The target is a STAS domain-containing protein from Janibacter, possibly just one domain of it. The binding site is mostly helical, with hydrophobic side chains, several arginines and a few loop residues.

Target sequence: MTALTPVGGVGATRVRVHVPFDLRHSADLRQGFVTAIREGSELLVDISDSTVVDQVGFATLVGAHARAARAGRRLRFTGADERTTRLLRRAGLVRLLEDAPAPSRLRPSLAV

Starting nanobody sequence: EVQLLESGGGEVQPGGSLRLSCAASGFTFSTYLMSWYRQAPGKQREWVSVITPGGTAGYAESVKGRFTISRDNAKNTLYLQMSSLRAEDTAVYYCAKWDFGPIRDDIELDIYWGQGTLVTVKP

The two are predicted to dock like this:
């Protein structure tokens, strides 16, 4: 069973996560992100049926964004639940969400 | 008890370089995601960089290409190599460890901070 699947068919820039972000699923999640990043230039990851459970899962989520950035790819998350949103906000990483504010030339602190 | 001890801050000229270190103890360093944050005078603390246990790194756009995060899991030490420094990089830099409670409606992410190390880039 694949942790991530394409949404919308061939050439889709959107994938859905089918497992929680936790220690148990971290290897499958990492492999799914490696594959998805190689297949597209921009990627929207739907996590509406998932949540961040533990620190390994959170590291896997943040690591996917970091891996995409190293590869020159834009990766964002959509459908984050309230817990995942609060975790990202407290860590200064709301930019990982689809609806995060765009950077402003007049407000450098909003770039986090 | 979790302890994070930053070092390596100082004064540099624009375009200069510094290497920050963070000595960690009181937890299994090699299994935790580690981060650098910074706080300029009069501003909120902001995320700078993150590194996973396996060494995958991410950076804020403002430092990308100039800063490199790394870790030595055998020495329980986190590093930040800073180059091409600019006046806007002047800040207190903090090493950070993220910690999680059980999954529940009201669980908050706990972030453990070091005392910080001051980096000053002369105008």
């Amino acid at each position: 069973m694949t942790a991530l699947t394409p949404v919308g068919g061939v050439g889709a820039t959107r994938v859905r996560v089918h497992v929680p972000f936790d220690l148990r699923h971290s290897a499958d999640l990492r492999q799914g992100f490696v594959t998805a990043i190689r297949e597209g230039s921009e990627l929207l990851v739907d996590i509406s049926d998932s949540t961040v459970v533990d620190q390994v899962g959170f590291a896997t989520l943040v690591g996917a964004h970091a891996r995409a950035a190293r590869a020159g790819r834009r990766l964002r998350f959509t459908g984050a639940d309230e817990r995942t949103t609060r975790l990202l906000r407290r860590a200064g990483l709301v930019r990982l969400l689809e609806d995060a504010p765009a950077p402003s030339r007049l407000r450098p602190s909003l770039a986090v | 008890e979790v302890q994070l001890l930053e070092s390596g801050g100082g004064e540099v000229q624009p375009g200069g370089s510094l290497r920050l270190s963070c000595a960690a103890s009181g937890f299994t360093f090699s299994t935790y995601l580690m981060s650098w944050y910074r706080q300029a005078p009069g501003k909120q603390r902001e995320w700078v960089s993150v590194i996973t246990p396996g060494g995958t790194a991410g950076y804020a756009e403002s430092v990308k290409g100039r800063f490199t995060i790394s870790r030595d899991n055998a020495k329980n030490t986190l590093y930040l190599q800073m180059s091409s420094l600019r006046a806007e990089d002047t800040a207190v830099y903090y090493c950070a460890k993220w910690d999680f409670g059980p999954i529940r409606d009201d669980i908050e992410l706990d972030i453990y901070w070091g005392q910080g190390t001051l980096v000053t880039v002369k105008p």

All structures and binding outcomes here come from computation rather than measurement. Residues are numbered sequentially along each chain, not by an antibody scheme. Each variant is compared with its parent, the best design so far. The starting nanobody has no reliably modelled position on the target.

How does the G58I variant compare with the starting design in affinity?

Prediction: It outperforms the start and becomes the parent. In CDR2, Ile58 supplies a hydrophobic side chain where glycine had none, resting against target His65 and Ala66. This helix contact may help settle the binder in place.

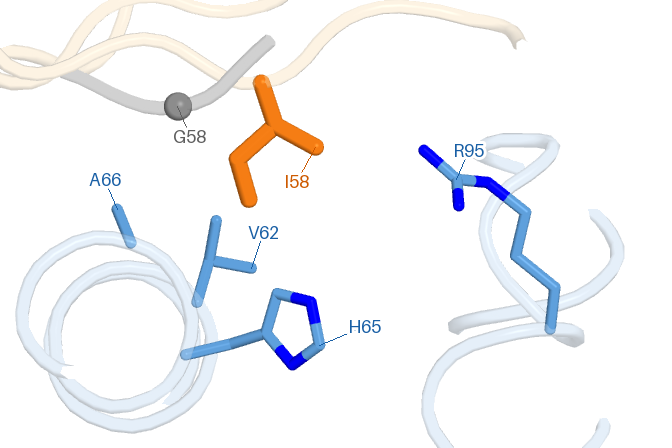
G58I is shown with target Val62, His65, Ala66 and Arg95, with old side chains gray, new ones orange and target residues blue throughout the close-ups. These views use one predicted model apiece and draw its polar contacts as dashes; the discussion ignores those that don't recur across predictions.

Should T52Q/Y59K bind worse than the parent?

Prediction: Yes, worse, so the parent stays. In CDR2, Thr52 grazes target Gly63 and Ala66, and Tyr59 makes a backbone hydrogen bond to target Arg95. The variant cannot be placed confidently, and neither substitution can be blamed alone.

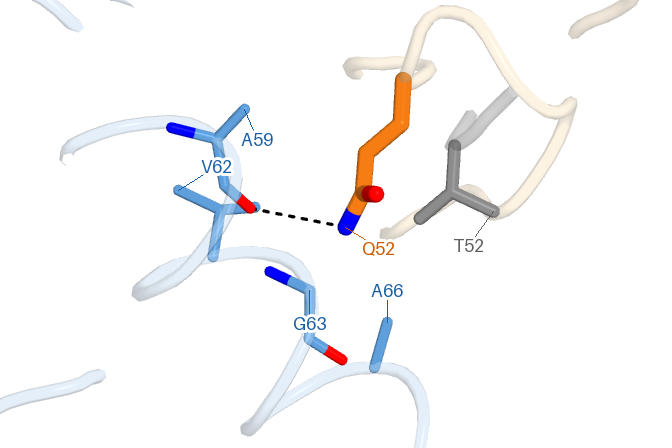
T52Q is shown with target Ala59, Val62, Gly63 and Ala66.

After T56D/I107L, does binding go down?

Prediction: No, it rises sharply, and both substitutions carry forward. In CDR2, Thr56 lies against target Ala66 and Arg70, whereas Asp56 forms a salt bridge with that arginine and contacts target Gly63 and Ala66. In CDR3, Ile107 brushes target Arg83, and Leu107 also brushes target Arg86. Binder Thr52 and Ile58 gain contact with target Val62, as does binder Leu33 with target Gln55. Charge pairing plausibly helps, though the two substitutions are not separated.

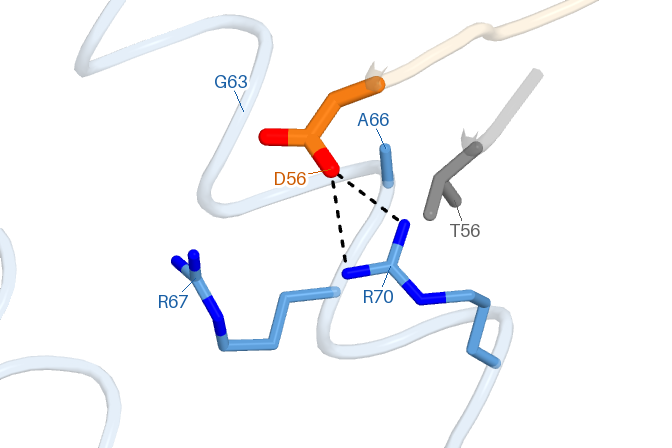
T56D is shown with target Gly63, Ala66, Arg67 and Arg70.

How does I58Q compare with the parent?

Prediction: It falls far short. Binder Ile58 now sits against target Val62, His65, Ala66 and Leu96. Glutamine hydrogen-bonds to the target's His65 and Val62 backbone but gives up packing against its Val62 and Leu96. Polar bonds apparently cannot replace that hydrophobic fit.

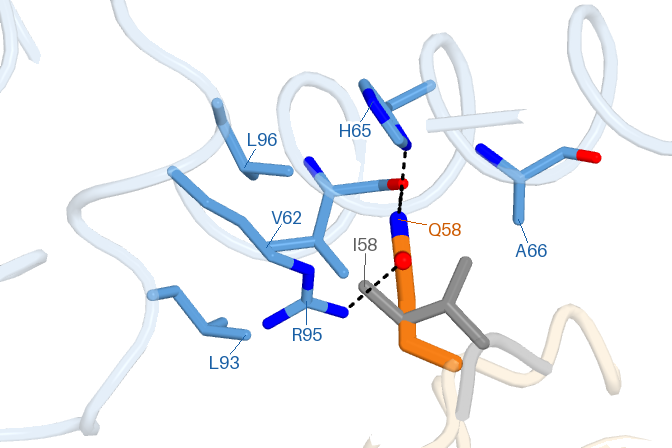
I58Q is shown with target Val62, His65, Ala66 and Leu96.

Should T31H bind worse than the parent?

Prediction: No, about the same, and the parent stays. In CDR1, a backbone hydrogen bond to target Gln55 dwindles to a light touch. Binder Asp106 gains a salt bridge with target Arg83, which may compensate.

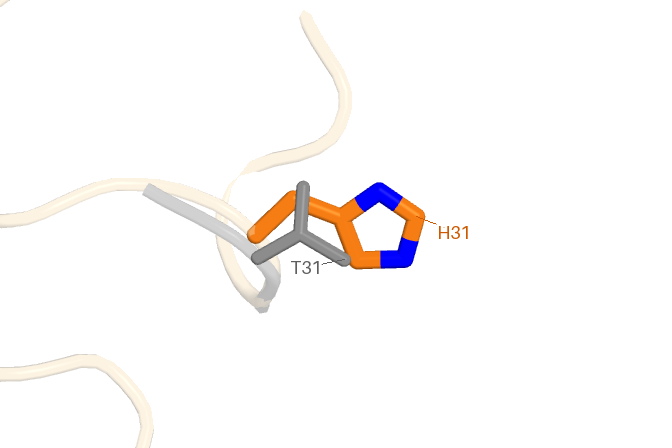
T31H is shown in close-up.

After I58Q/W98F, does binding go down?

Prediction: Yes, steeply. Binder Gln58 hydrogen-bonds to target Val62, His65 and Arg95 but misses Leu96. In CDR3, Trp98 contacts target Phe58, Ala91 and Leu93, while phenylalanine reaches only the first two. I58Q alone already causes a large loss, so it could account for this one.

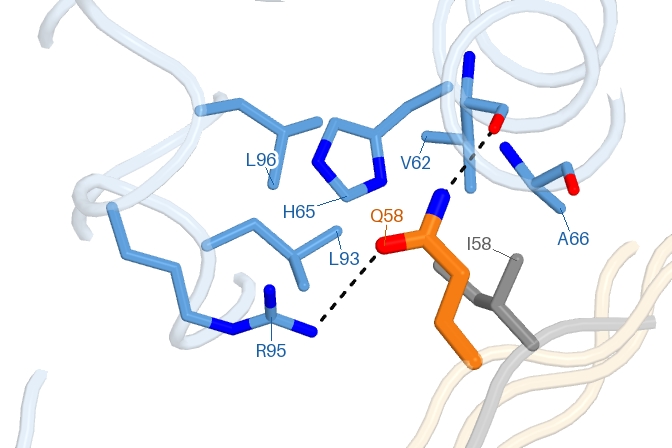
I58Q is shown with target Val62, His65, Arg95 and Leu96.

How does I111N compare with the parent in affinity?

Prediction: It falls short. Ile111 in CDR3 leans on target Arg90, whereas asparagine finds no lasting contact. Framework Tyr37 also loses its hydrogen bond to the target's Ala91 backbone. Arginine's hydrocarbon stem may favor a nonpolar neighbor here.

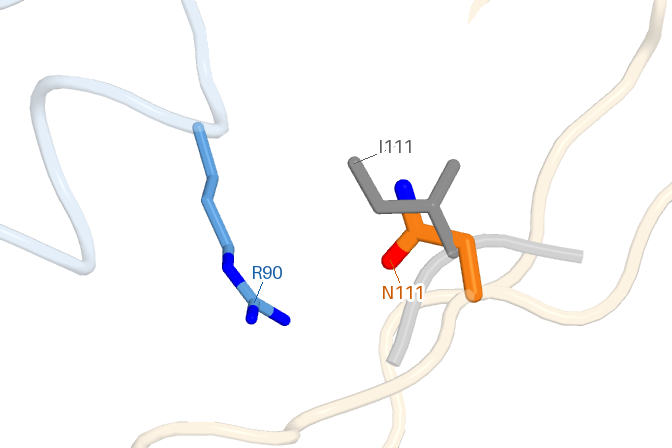
I111N is shown with target Arg90.

Should F100E bind worse than the parent?

Prediction: Yes, far worse. Phe100 in CDR3 covers target Asp54, Gln55, Phe58 and Leu87, and glutamate holds none of them. Binder Trp98 and Leu109 lose contacts too. Removing the ring and bringing a charge toward a partly hydrophobic, partly acidic patch probably both hurt.

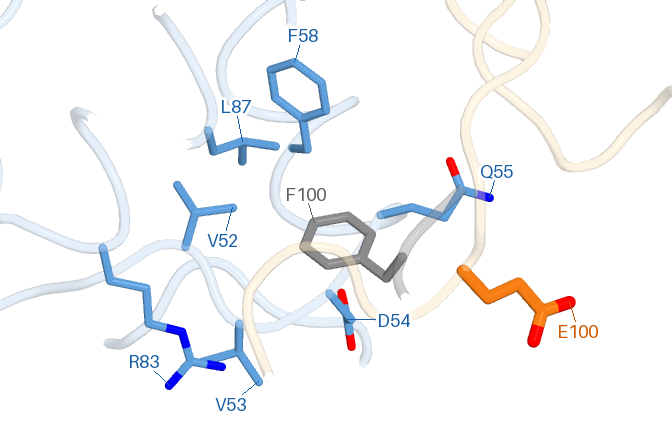
F100E is shown with target Asp54, Gln55, Phe58 and Leu87.

After W98F alone, does binding go down?

Prediction: No, it stays level, and the parent is kept. The smaller ring retains target Ala91 but loses target Phe58 and Leu93. Tryptophan's extra reach seems dispensable, which supports I58Q as the main cause of the earlier pair's loss.

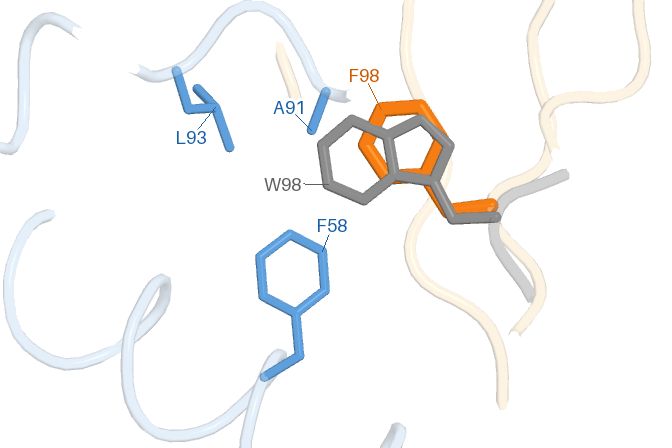
W98F is shown with target Phe58, Ala91 and Leu93.

How does Y32L/Y59Q compare with the parent?

Prediction: It matches the parent closely and is not carried forward. Leu32 in CDR1 touches target Gln55 as tyrosine does, and binder Gln59 keeps the backbone hydrogen bond to target Arg95. Neither contact appears to need a ring.

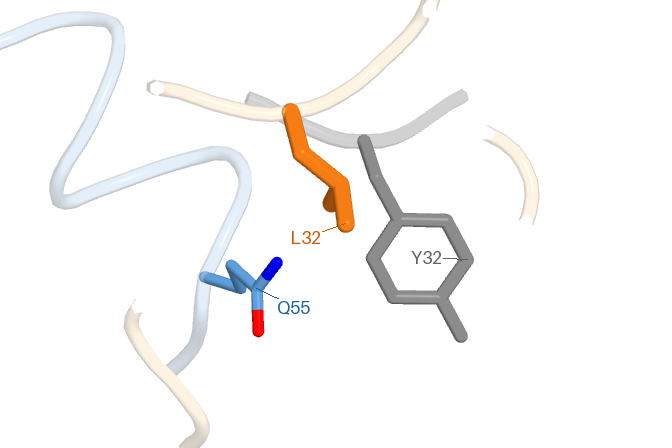
Y32L is shown with target Gln55.

Should F100G bind worse than the parent?

Prediction: Yes, worse. Binder Gly100 only skims target Asp54 and Gln55, leaving target Phe58 and Leu87 without the ring's contact. Since glycine adds no charge, the lost packing itself seems to matter, perhaps along with greater loop flexibility.

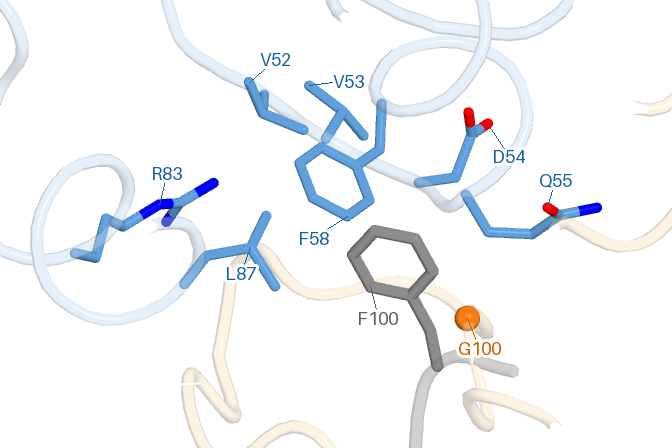
F100G is shown with target Asp54, Gln55, Phe58 and Leu87.

After I111E, does binding go down?

Prediction: Yes, it drops. Glutamate could in principle pair with target Arg90, but it loses isoleucine's contact and forms no stable replacement. The binder shifts, and despite some new contacts, its Trp98 leaves target Phe58 and Leu93 and its Leu109 stops packing against target Arg90.

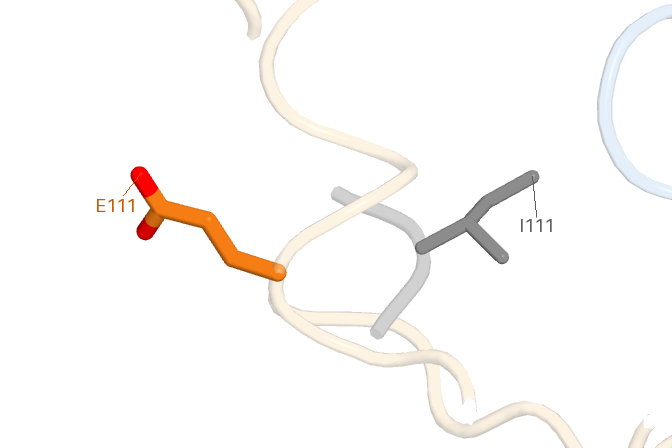
I111E is shown with the old binder laid onto the new pose.

How does I58E compare with the parent?

Prediction: It falls short. Binder Glu58 gains a hydrogen bond to target His65 and a salt bridge with target Arg95, but surrenders target Val62, Ala66 and Leu96. As with glutamine, the hydrophobic contacts seem worth more.

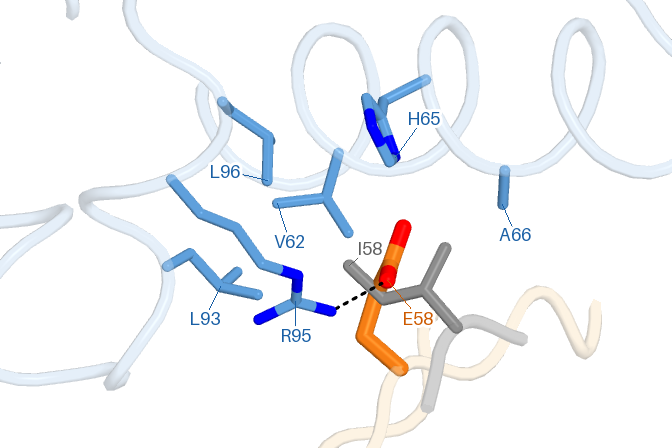
I58E is shown with target Val62, His65, Arg95 and Leu96.

Should Y32F/L33V bind worse than the parent?

Prediction: Yes, worse. In CDR1, Phe32 preserves the contact with target Gln55. Binder Leu33 spans target Gln55, Ala59 and Val62, while the shorter valine reaches only the alanine. That lost reach is a plausible cause, though L33V is not tested alone.

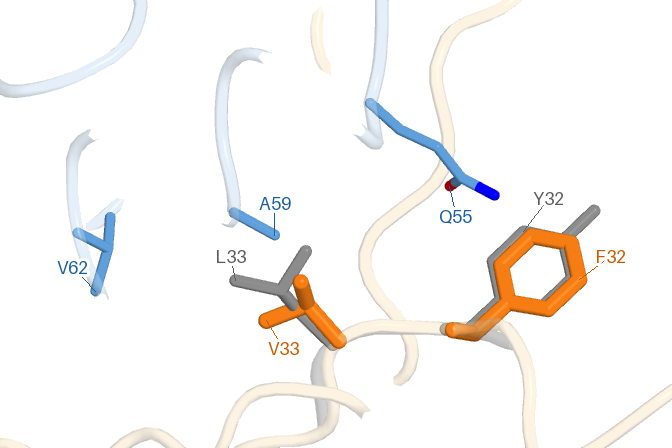
Y32F/L33V is shown with target Gln55, Ala59 and Val62.

After Y32T/D106S, does binding go down?

Prediction: No, it stays level, and the parent remains. Binder Thr32 has only a glancing contact with target Gln55, and Ser106 in CDR3 loses aspartate's backbone hydrogen bond to target Arg83. Both original contacts appear to contribute little.

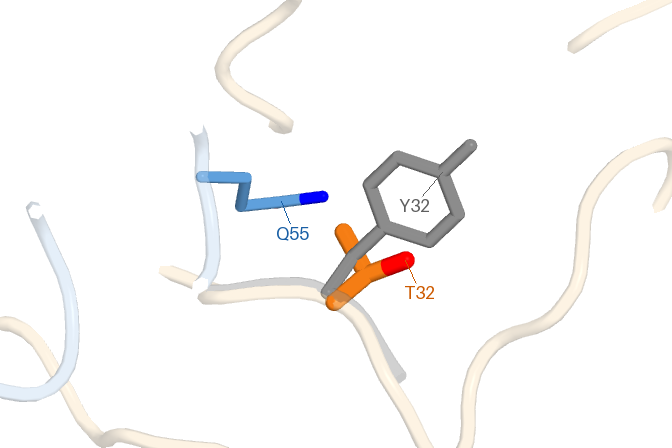
Y32T is shown with target Gln55.

How does P102Y compare with the parent in affinity?

Prediction: It far outperforms the parent and replaces it. Pro102 in CDR3 has no consistent target contact, whereas tyrosine hydrogen-bonds to the backbone of target Val53. Binder Leu107 gains packing against target Val52 and Val53, and binder Asp106 forms a salt bridge with target Arg83, although binder Tyr32 and Phe100 shed contacts. Both the new bond and release from proline's constraint may help the loop fit.

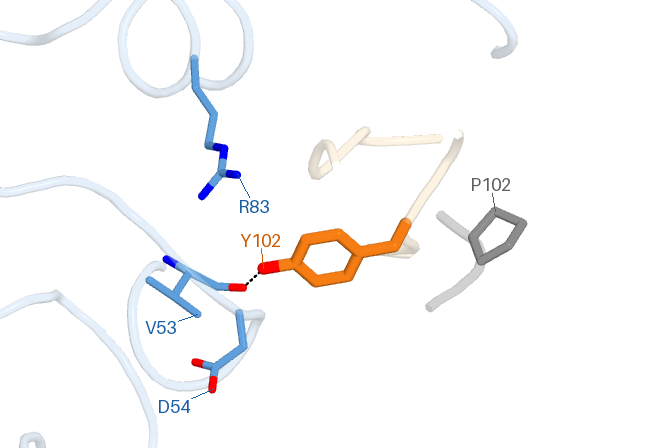
P102Y is shown with target Val53, Asp54 and Arg83.

Should D106I bind worse than this parent?

Prediction: No, about the same, so the parent stays. Binder Asp106 forms salt bridges with target Arg83 and Arg86, while isoleucine merely brushes the latter. A new hydrogen bond from binder Tyr102 to target Arg83 may compensate, or the bridges may add little.

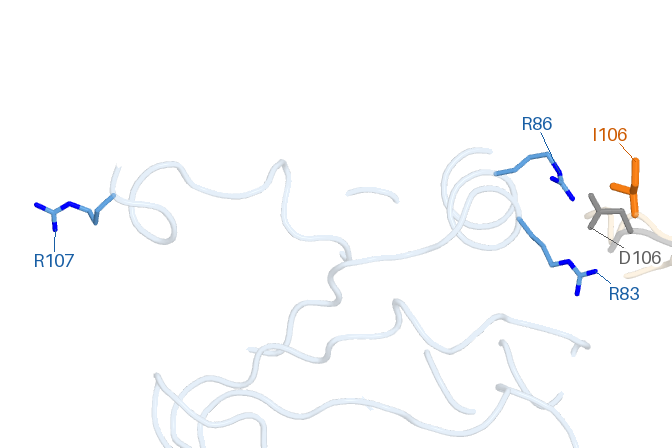
D106I is shown with target Arg83, Arg86 and Arg107.

After L33V/I111D, does binding go down?

Prediction: Yes, sharply. Binder Val33 keeps target Ala59 but loses Gln55, and binder Asp111 loses target Arg90. The binder shifts, breaking its Tyr102 bond to target Val53 and its Leu107 contacts with target Val52 and Asp54. This echoes earlier losses involving these positions, but the blame cannot be divided.

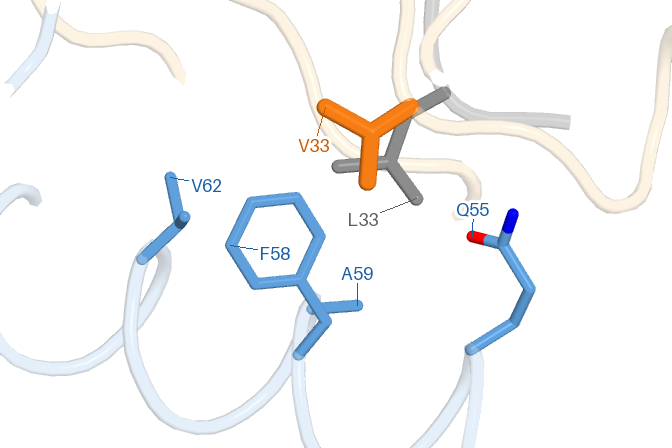
L33V is shown with target Gln55, Phe58, Ala59 and Val62.

The best design in the series carries T56D/G58I/P102Y/I107L. It has a confidently modelled interface and is predicted to bind far better than the start.

Final sequence: EVQLLESGGGEVQPGGSLRLSCAASGFTFSTYLMSWYRQAPGKQREWVSVITPGGDAIYAESVKGRFTISRDNAKNTLYLQMSSLRAEDTAVYYCAKWDFGYIRDDLELDIYWGQGTLVTVKP

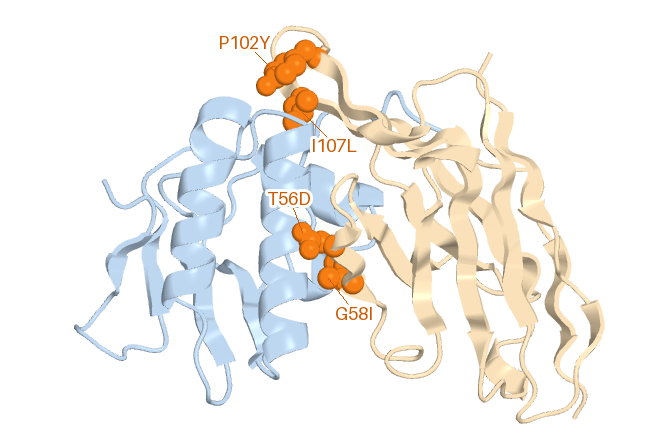
The final complex is shown with the target pale blue, the binder pale orange and side chains that differ from the start as orange spheres.

Against this target, the predictions favor hydrophobic packing at three binder positions: Ile58 against target Val62, His65 and Ala66; aromatic Phe100 against target Gln55 and Phe58; and Ile111 against target Arg90. They also favor binder Tyr102, which bonds to the target's Val53 backbone. Paired substitutions lend less direct support to the binder's acidic Asp56, beside target Arg70, and to its Leu33 and Leu107. Binder Tyr37, Trp47, Glu108 and Leu109 also make contacts but are untested.

Binder positions 31, 32, 59 and 106 tolerate some change, and position 98 accepts a smaller aromatic ring. The predictions argue against polar or acidic side chains at binder positions 58 and 111, even with a target arginine nearby, and against removing the ring at position 100.